# Fitting a helical minibinder to a WXG100 protein

The site poses a problem of coverage: a long strip of aliphatic and aromatic side chains needs shielding from water, while the polar and charged groups along it need partners or access to solvent. The target is a WXG100 family type VII secretion target from Nocardia, and the binder is an 88-residue minibinder that meets it with two helices.

Target sequence: MGKDLDFKGEHAERVAGEVDALSERIQAVLTKISGAETALWGCWGTDKTGQAFANGDNKNGYIASSEGQREVIASYPEFLSGDKGYAPEFRAAAKLLNATEQGNKAEIERPGRARR

Starting binder: PEDEEPAEEILEEVEEAADILIKLIKILKKHLDKKTAKKLIKKIKKTLKFLAFLVKLVAIKRGDDDDDDAEEALKKLKKAYKLVNKLI

Modelled complex:
Amino acid sequence: MGKDLDFKGEHAERVAGEVDALSERIQAVLTKISGAETALWGCWGTDKTGQAFANGDNKNGYIASSEGQREVIASYPEFLSGDKGYAPEFRAAAKLLNATEQGNKAEIERPGRARR
Amino acid sequence: PEDEEPAEEILEEVEEAADILIKLIKILKKHLDKKTAKKLIKKIKKTLKFLAFLVKLVAIKRGDDDDDDAEEALKKLKKAYKLVNKLI
Repeated sequence: MGKDLDFKGEHAERVAGEVDALSERIQAVLTKISGAETALWGCWGTDKTGQAFANGDNKNGYIASSEGQREVIASYPEFLSGDKGYAPEFRAAAKLLNATEQGNKAEIERPGRARR
Repeated sequence: PEDEEPAEEILEEVEEAADILIKLIKILKKHLDKKTAKKLIKKIKKTLKFLAFLVKLVAIKRGDDDDDDAEEALKKLKKAYKLVNKLI
């Protein structure tokens, strides 16, 4: 478990909602960036400085980063809000934590399993 | 004028992306399943590198101009990078 950052049930649904909102925002942002990149593609020119920016010293420059990001852009909505993404995981954890807390309270209040 | 509009859009969206990523990193810090978070951390690092390249792309397009928006974008990217490295 992280230091004092326990996952608590009453906060898990709020966190899931935050993740859903961020999922929508990041998808929109990265899509706009992809469109705007097209308009500027090649502006670095053909000299050594521009080629170093675009290619780095071993295909580790801007072009490789932009091509790698195309895969990542498609995965953000799926990774954050898809059926197996972080938001559903937070909601599932909230249900588990809430059930555990309610079970613990019931045992404390009725320690002998007496019928009521 | 048309080339200026895409460069301005890129900087605006880089700042928004940085804000989003900072929020995601803070969520990971507070709500850790570190094995599940490992894949998201890797994606965030790739995106931060890409966003830094985008700021440089705009600087190339605009030339020598001082650009408060580019400096603000870089500050946010450095903050996000510092935060994500603390999760490792």

All structures and outcomes here are computed predictions about the interface, not measurements. Each step applies several swaps to the incumbent, the best design so far. Residues belong to the binder unless marked as the target's.

## Helix 2 and the binder's N-terminus

Step 1 sets Phe50 to Leu, Leu57 to Val and Ile60 to Gln against the starting design, and the predicted advantage goes to the incumbent by a wide margin. Leu50 loses target Ile33 and Glu37, Val57 no longer reaches target Leu40, Cys43 or Trp44, and Gln60 leaves target Cys43, Trp44 and Phe53. Lost hydrophobic cover is the likely cause, though no single swap can be blamed.

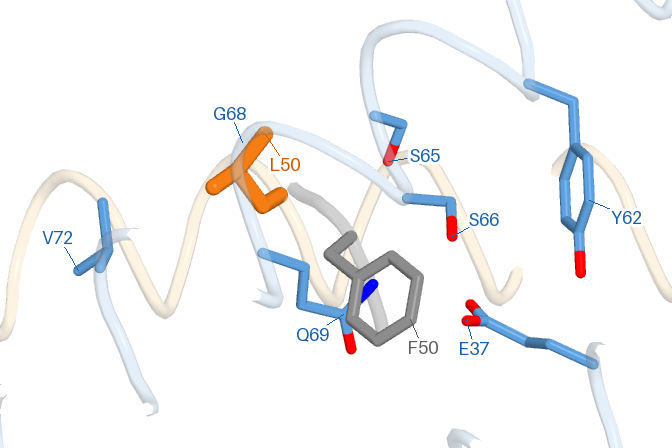
Phe50 to Leu near target Glu37, Gly68 and Gln69, with the old side chain gray, the new one orange and target residues blue. Each close-up shows one of several predicted models, with close polar atoms joined by dashes; the text counts only contacts that most of the models share.

With Ala37 to Leu, Leu40 to Ile and Lys43 to Tyr in step 2, predicted affinity stays about level. Leu37 finds no lasting partner, and Ile40 lets go of target Leu80. Tyr43 gives up the lysine's hydrogen bonds but still lies against target Val72 and Phe79, so its ring may be an adequate substitute.

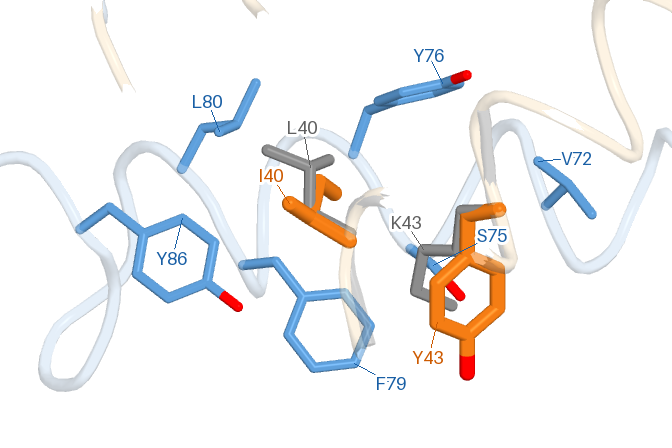
Lys43 to Tyr and Leu40 to Ile beside target Val72, Tyr76, Phe79 and Tyr86.

The computed effect of step 3, Pro6 to Lys and Leu51 to Met, is neutral. Lys6 keeps target Ala36 and Ala39 while losing target Leu40. Met51, like the leucine, only grazes target Ile33.

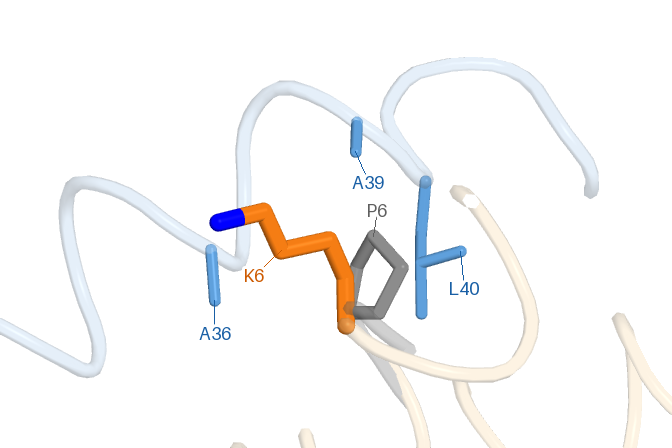
Pro6 to Lys beside target Ala36, Ala39 and Leu40.

## The middle of the interface and its flanks

With Leu40 to Ile, Phe50 to Trp and Phe53 to Trp in place, step 4 is predicted to match the incumbent. Trp50 adds target Ser34 and Ile73 and a hydrogen bond to target Glu37, while Trp53 keeps the old ring's neighbours. Ile40 trades target Tyr76 and Leu80 for target Phe79. Gains and losses may cancel.

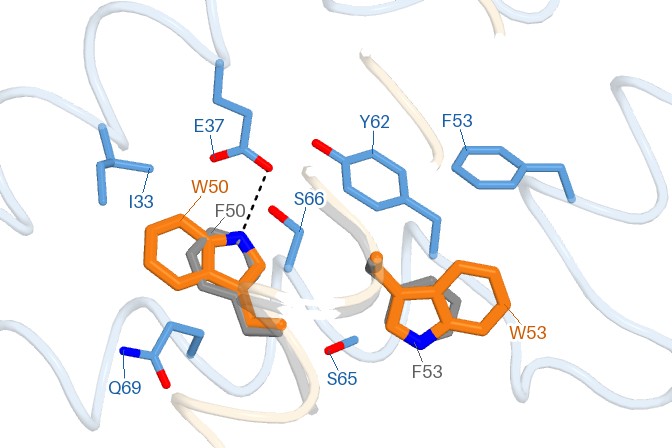
Phe50 to Trp and Phe53 to Trp among target Ile33, Glu37, Phe53 and Tyr62.

Step 5, Lys49 to Leu and Phe50 to Ala, versus the incumbent is a predicted tie. Position 49 stays peripheral, and Ala50 retains only target Gln69. Leu54 newly meets target Tyr62, but the contacts do not clearly explain why losing the ring costs so little.

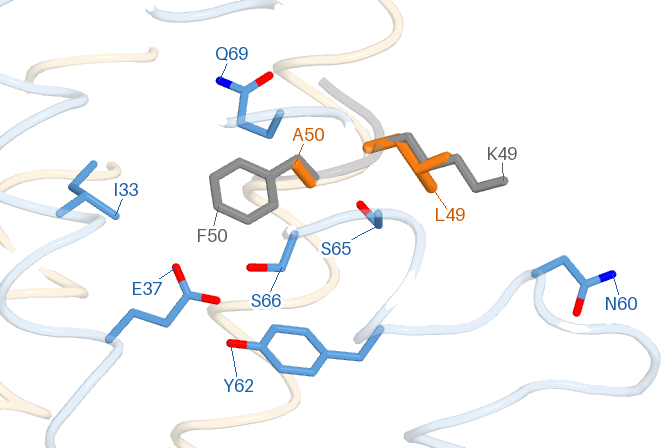
Phe50 to Ala and Lys49 to Leu near target Ile33, Glu37, Ser65 and Gln69.

Given Val14 to Ala, Glu16 to Gln and Phe53 to Tyr in step 6, affinity is expected to stay put. Gln16 loses the salt bridge to target Arg25, while Tyr53 adds a hydrogen bond to the backbone of target Asn60, perhaps an even exchange. Position 14 skims target Ile33 either way.

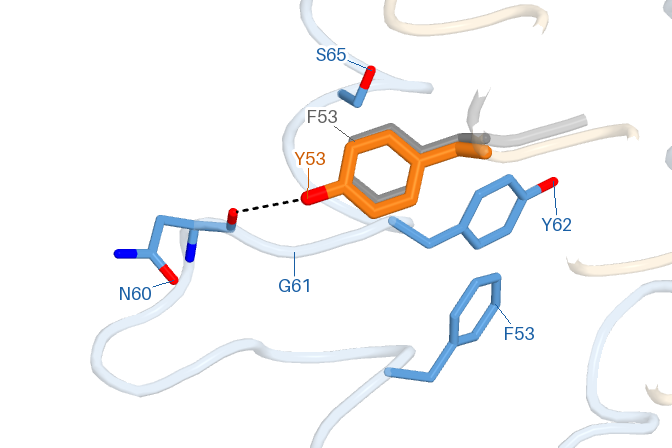
Phe53 to Tyr beside target Phe53, Asn60 and Tyr62.

In step 7, Ile10 to Trp, Leu28 to Phe and Lys56 to Arg have a neutral effect on modelled binding. Trp10 gains target Ala39, Phe28 gains target Leu80, and Arg56 stays against target Phe53. Pro6 and Ile27 lose contacts, so the added bulk may merely redistribute the packing.

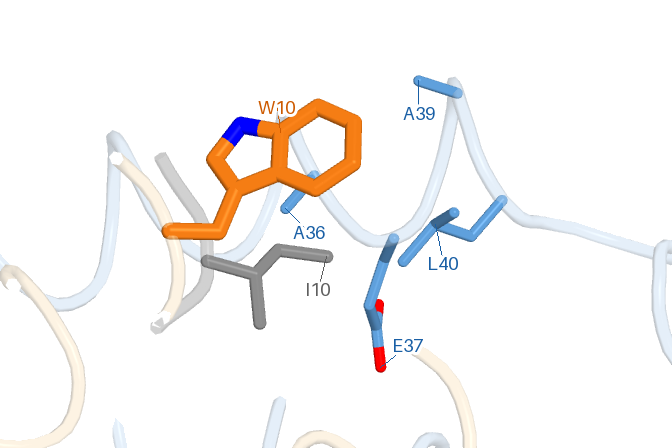
Ile10 to Trp beside target Ala36, Ala39 and Leu40.

Carrying Lys29 to Glu and Phe50 to Trp, the step 8 binder is predicted to outbind the incumbent, and both swaps go forward. Trp50 keeps the phenylalanine's partners, adds target Leu30, Ser34 and Ile73, and hydrogen-bonds to target Glu37. An indole suits this mixed surface, offering a broad nonpolar face and an NH donor.

Position 29 has no stable target contact before or after, which makes Trp50 the likelier contributor. It is not isolated, however, and in different company it only ties in step 4.

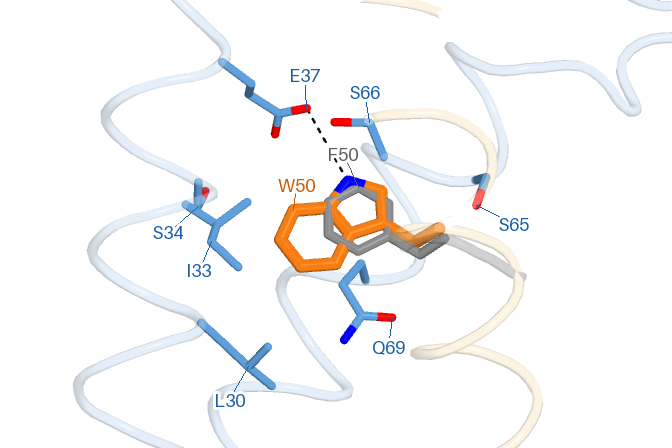
Phe50 to Trp among target Leu30, Ile33, Ser34, Glu37 and Gln69.

## The two ends of the interface

Step 9 pits Asp33 to Ser, Lys39 to Leu and Lys56 to Val against the new incumbent, for a computed tie. Ser33 removes a negative charge close to target Glu89, with no evident benefit. Leu39 and Val56 keep target Phe79 and Phe53 respectively, suggesting that the lysines contribute mainly through their hydrocarbon stems.

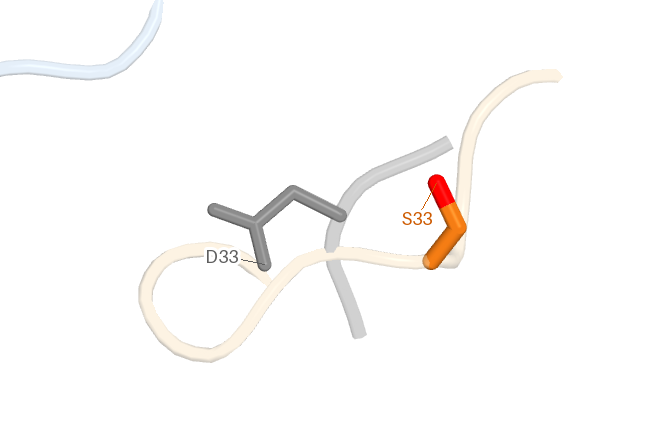
Asp33 to Ser, with the old binder laid onto the new pose and no target residue near enough to draw.

With Glu13 to Phe, His31 to Phe and Leu57 to Ala in step 10, affinity is expected to fall. Phe13 adds target Lys32 and Phe31 adds target Val15. Ala57, however, abandons target Leu40, Cys43, Trp44 and Tyr62, and Ile60 also loses target Trp44. Uncovering this hydrophobic cluster plausibly outweighs the gains.

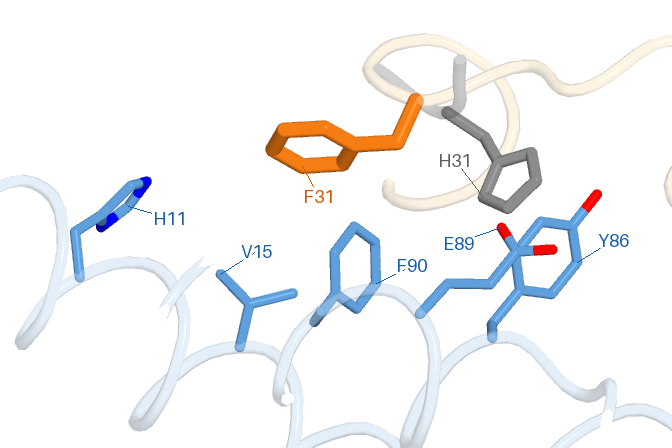
His31 to Phe near target His11, Val15 and Phe90.

The predicted effect of step 11, Ala7 to Gln, Ile27 to Leu and Lys61 to Tyr, is neutral. Position 7 remains marginal, and Tyr61 covers target Leu40 and Cys43 as the lysine does. Leu27 loosens from target Glu18 and Val19 and loses target Phe90, apparently at little cost.

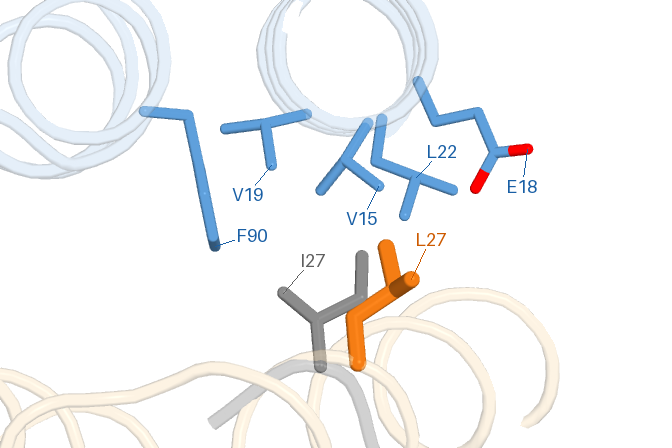
Ile27 to Leu near target Glu18, Val19, Leu22 and Phe90.

With Ile20 to Val, His31 to Tyr and Leu32 to Val in place, step 12 is predicted to outbind the incumbent, and all three swaps are kept. Where His31 touches only target Phe90, Tyr31 also reaches target Phe7, His11 and Val15, hydrogen-bonding to that histidine. Val32 gives the loop a new contact with target Tyr86, while Val20 loses target Leu22.

The longer aromatic side chain with its polar tip seems well matched to this corner of the target, though the credit cannot be divided among the swaps.

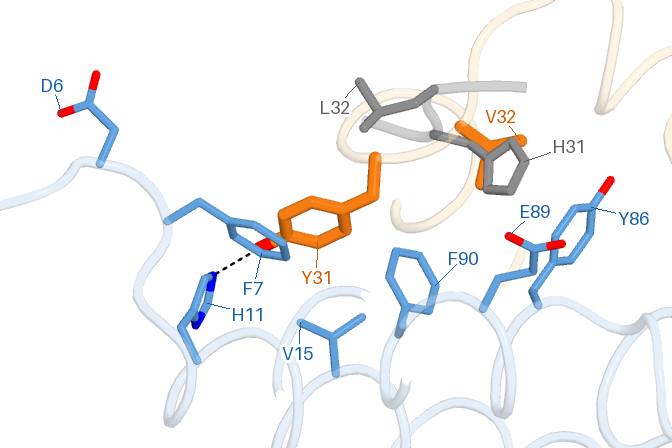
His31 to Tyr and Leu32 to Val among target Phe7, His11, Val15, Tyr86 and Phe90.

## The aromatic patches and the charged edge

Step 13, Ala7 to Ser and Leu40 to Met, versus this incumbent is a modelled tie. Ser7 only brushes target Leu40, as the alanine does. Met40 keeps target Tyr76, Phe79 and Tyr86 and adds target Leu80, in a patch that leucine seems to fill well enough.

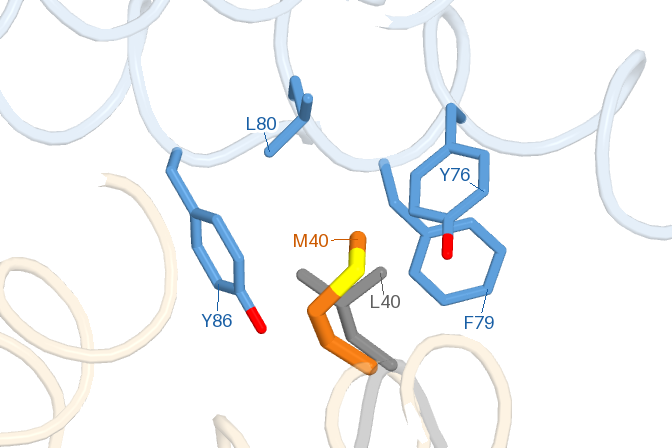
Leu40 to Met among target Tyr76, Phe79, Leu80 and Tyr86.

After Glu13 to Phe, Tyr31 to His and Thr47 to Gln in step 14, predicted affinity decreases. Phe13 cannot form the salt bridge to target Lys32, His31 loses the hydrogen bond to target His11, and Gln47 keeps the bond to target Gln69 but drops the one to target Tyr76. Any of these polar losses could contribute.

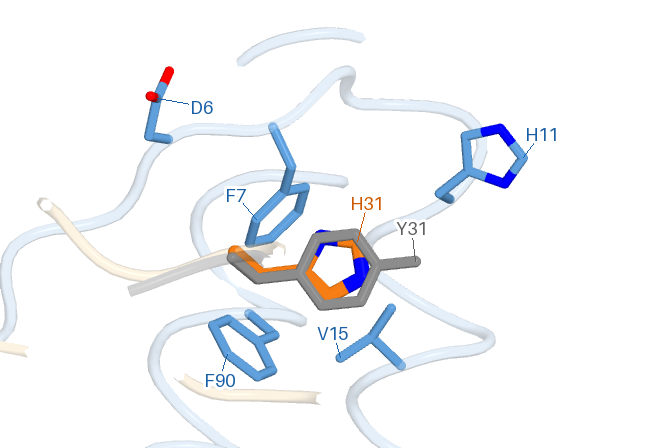
Tyr31 to His near target Phe7, His11, Val15 and Phe90.

The effect of step 15, Glu13 to Ala, Tyr31 to Arg and Leu57 to Met, on computed binding is negative. Ala13 loses target Val29 and the salt bridge to target Lys32. Arg31 pairs with target Glu89 but leaves target Phe7, His11 and Val15. Met57 keeps all the leucine's partners, so the other two swaps are the likelier causes.

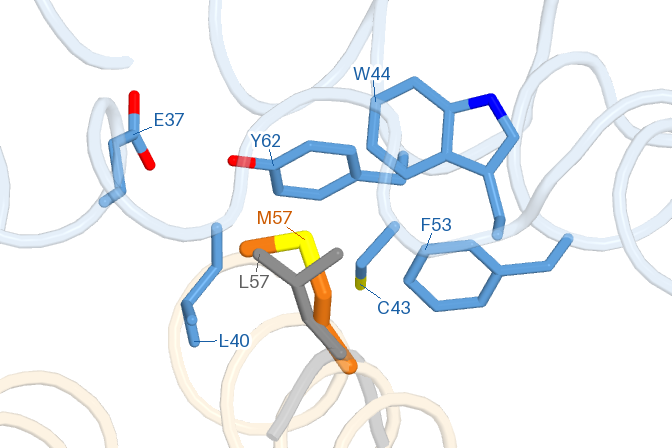
Leu57 to Met among target Leu40, Cys43, Trp44, Phe53 and Tyr62.

Bearing Val14 to Ala, Trp50 to Gly and Ile60 to Arg, the step 16 binder is predicted to underperform the incumbent. Position 14 stays marginal. Gly50 forfeits the indole's packing and its bond to target Glu37, and glycine may also weaken the helix. Arg60 leaves target Cys43 and Trp44 for a salt bridge with target Asp47 and a hydrogen bond to target Thr49, which apparently do not make up the losses.

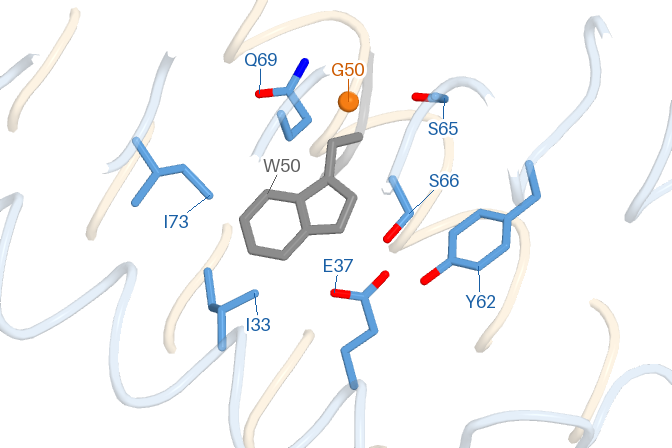
Trp50 to Gly near target Ile33, Glu37, Gln69 and Ile73.

Step 17 sets Leu40 to Met and Phe53 to Trp against the incumbent, and the prediction is a tie. Met40 again adds target Leu80. Trp53 lies against target Phe53, Gly61, Tyr62 and Ser65 just as the phenylalanine does, so the larger ring finds no new partner.

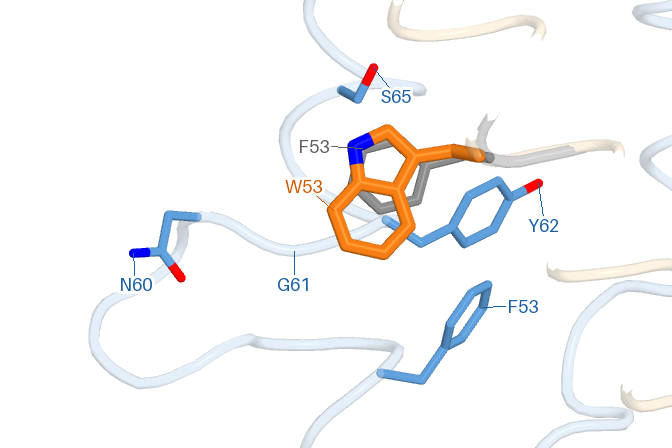
Phe53 to Trp beside target Phe53, Gly61, Tyr62 and Ser65.

With Glu13 to Phe, Phe53 to Ala and Leu57 to Ala in step 18, affinity is expected to drop sharply. Ala53 keeps only target Tyr62, and Ala57 only target Phe53. The salt bridge to target Lys32 goes, as does the bond from Trp50 to target Glu37. Trimming side chains on adjacent helical turns probably strips this end of the interface of its support.

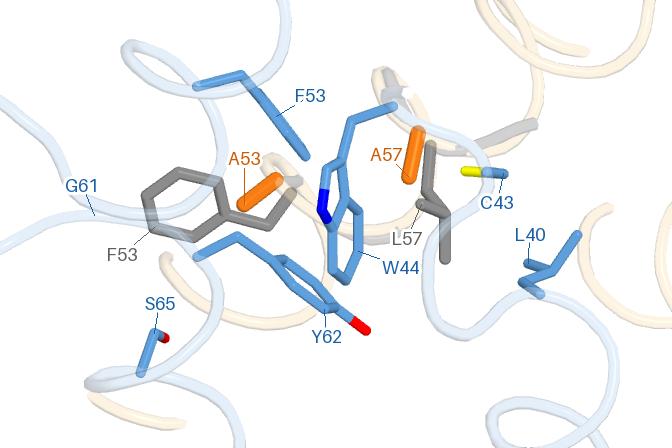
Leu57 to Ala and Phe53 to Ala facing target Leu40, Cys43, Trp44, Phe53 and Tyr62.

## The whole interface

The best design is the one from step 12. It carries Ile20 to Val, Lys29 to Glu, His31 to Tyr, Leu32 to Val and Phe50 to Trp. Its predicted binding is far better than that of the start, and its interface is modelled with confidence.

Final binder: PEDEEPAEEILEEVEEAADVLIKLIKILEKYVDKKTAKKLIKKIKKTLKWLAFLVKLVAIKRGDDDDDDAEEALKKLKKAYKLVNKLI

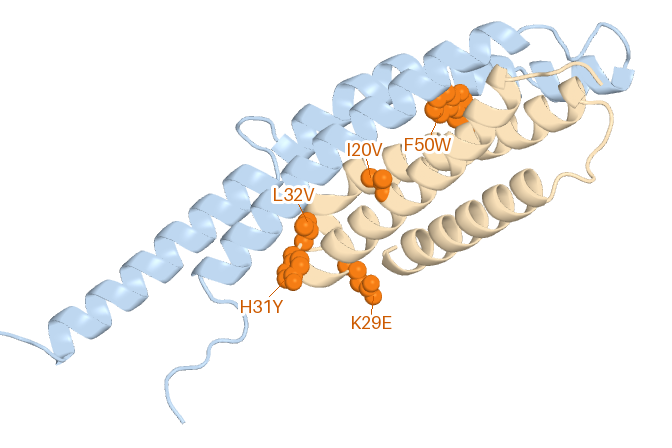
The final complex, with the target pale blue, the binder pale orange and side chains that differ from the start as orange spheres.

The predictions favor aromatic side chains that can also hydrogen-bond at two sites: Trp50 by target Ile33 and Glu37, and Tyr31 among target Phe7, His11, Val15 and Phe90. Both arrive with other swaps, so their individual roles are inferred.

They also favor substantial hydrophobic side chains over target Leu40, Cys43, Trp44, Phe53 and Tyr62: an aromatic ring at binder position 53, leucine at 57 and isoleucine at 60. Binder position 40 accepts leucine, isoleucine or methionine. Among polar residues, the favored design keeps Glu13 opposite target Lys32 and Thr47 between target Gln69 and Tyr76, although neither is tested alone.

The changes to avoid are those seen in the predicted losses: shortening Leu57, especially along with Phe53, making position 60 polar, replacing Tyr31 or Glu13, and putting glycine at 50. Extra bulk alone, at positions such as 10, 28, 53 or 61, brings no predicted gain.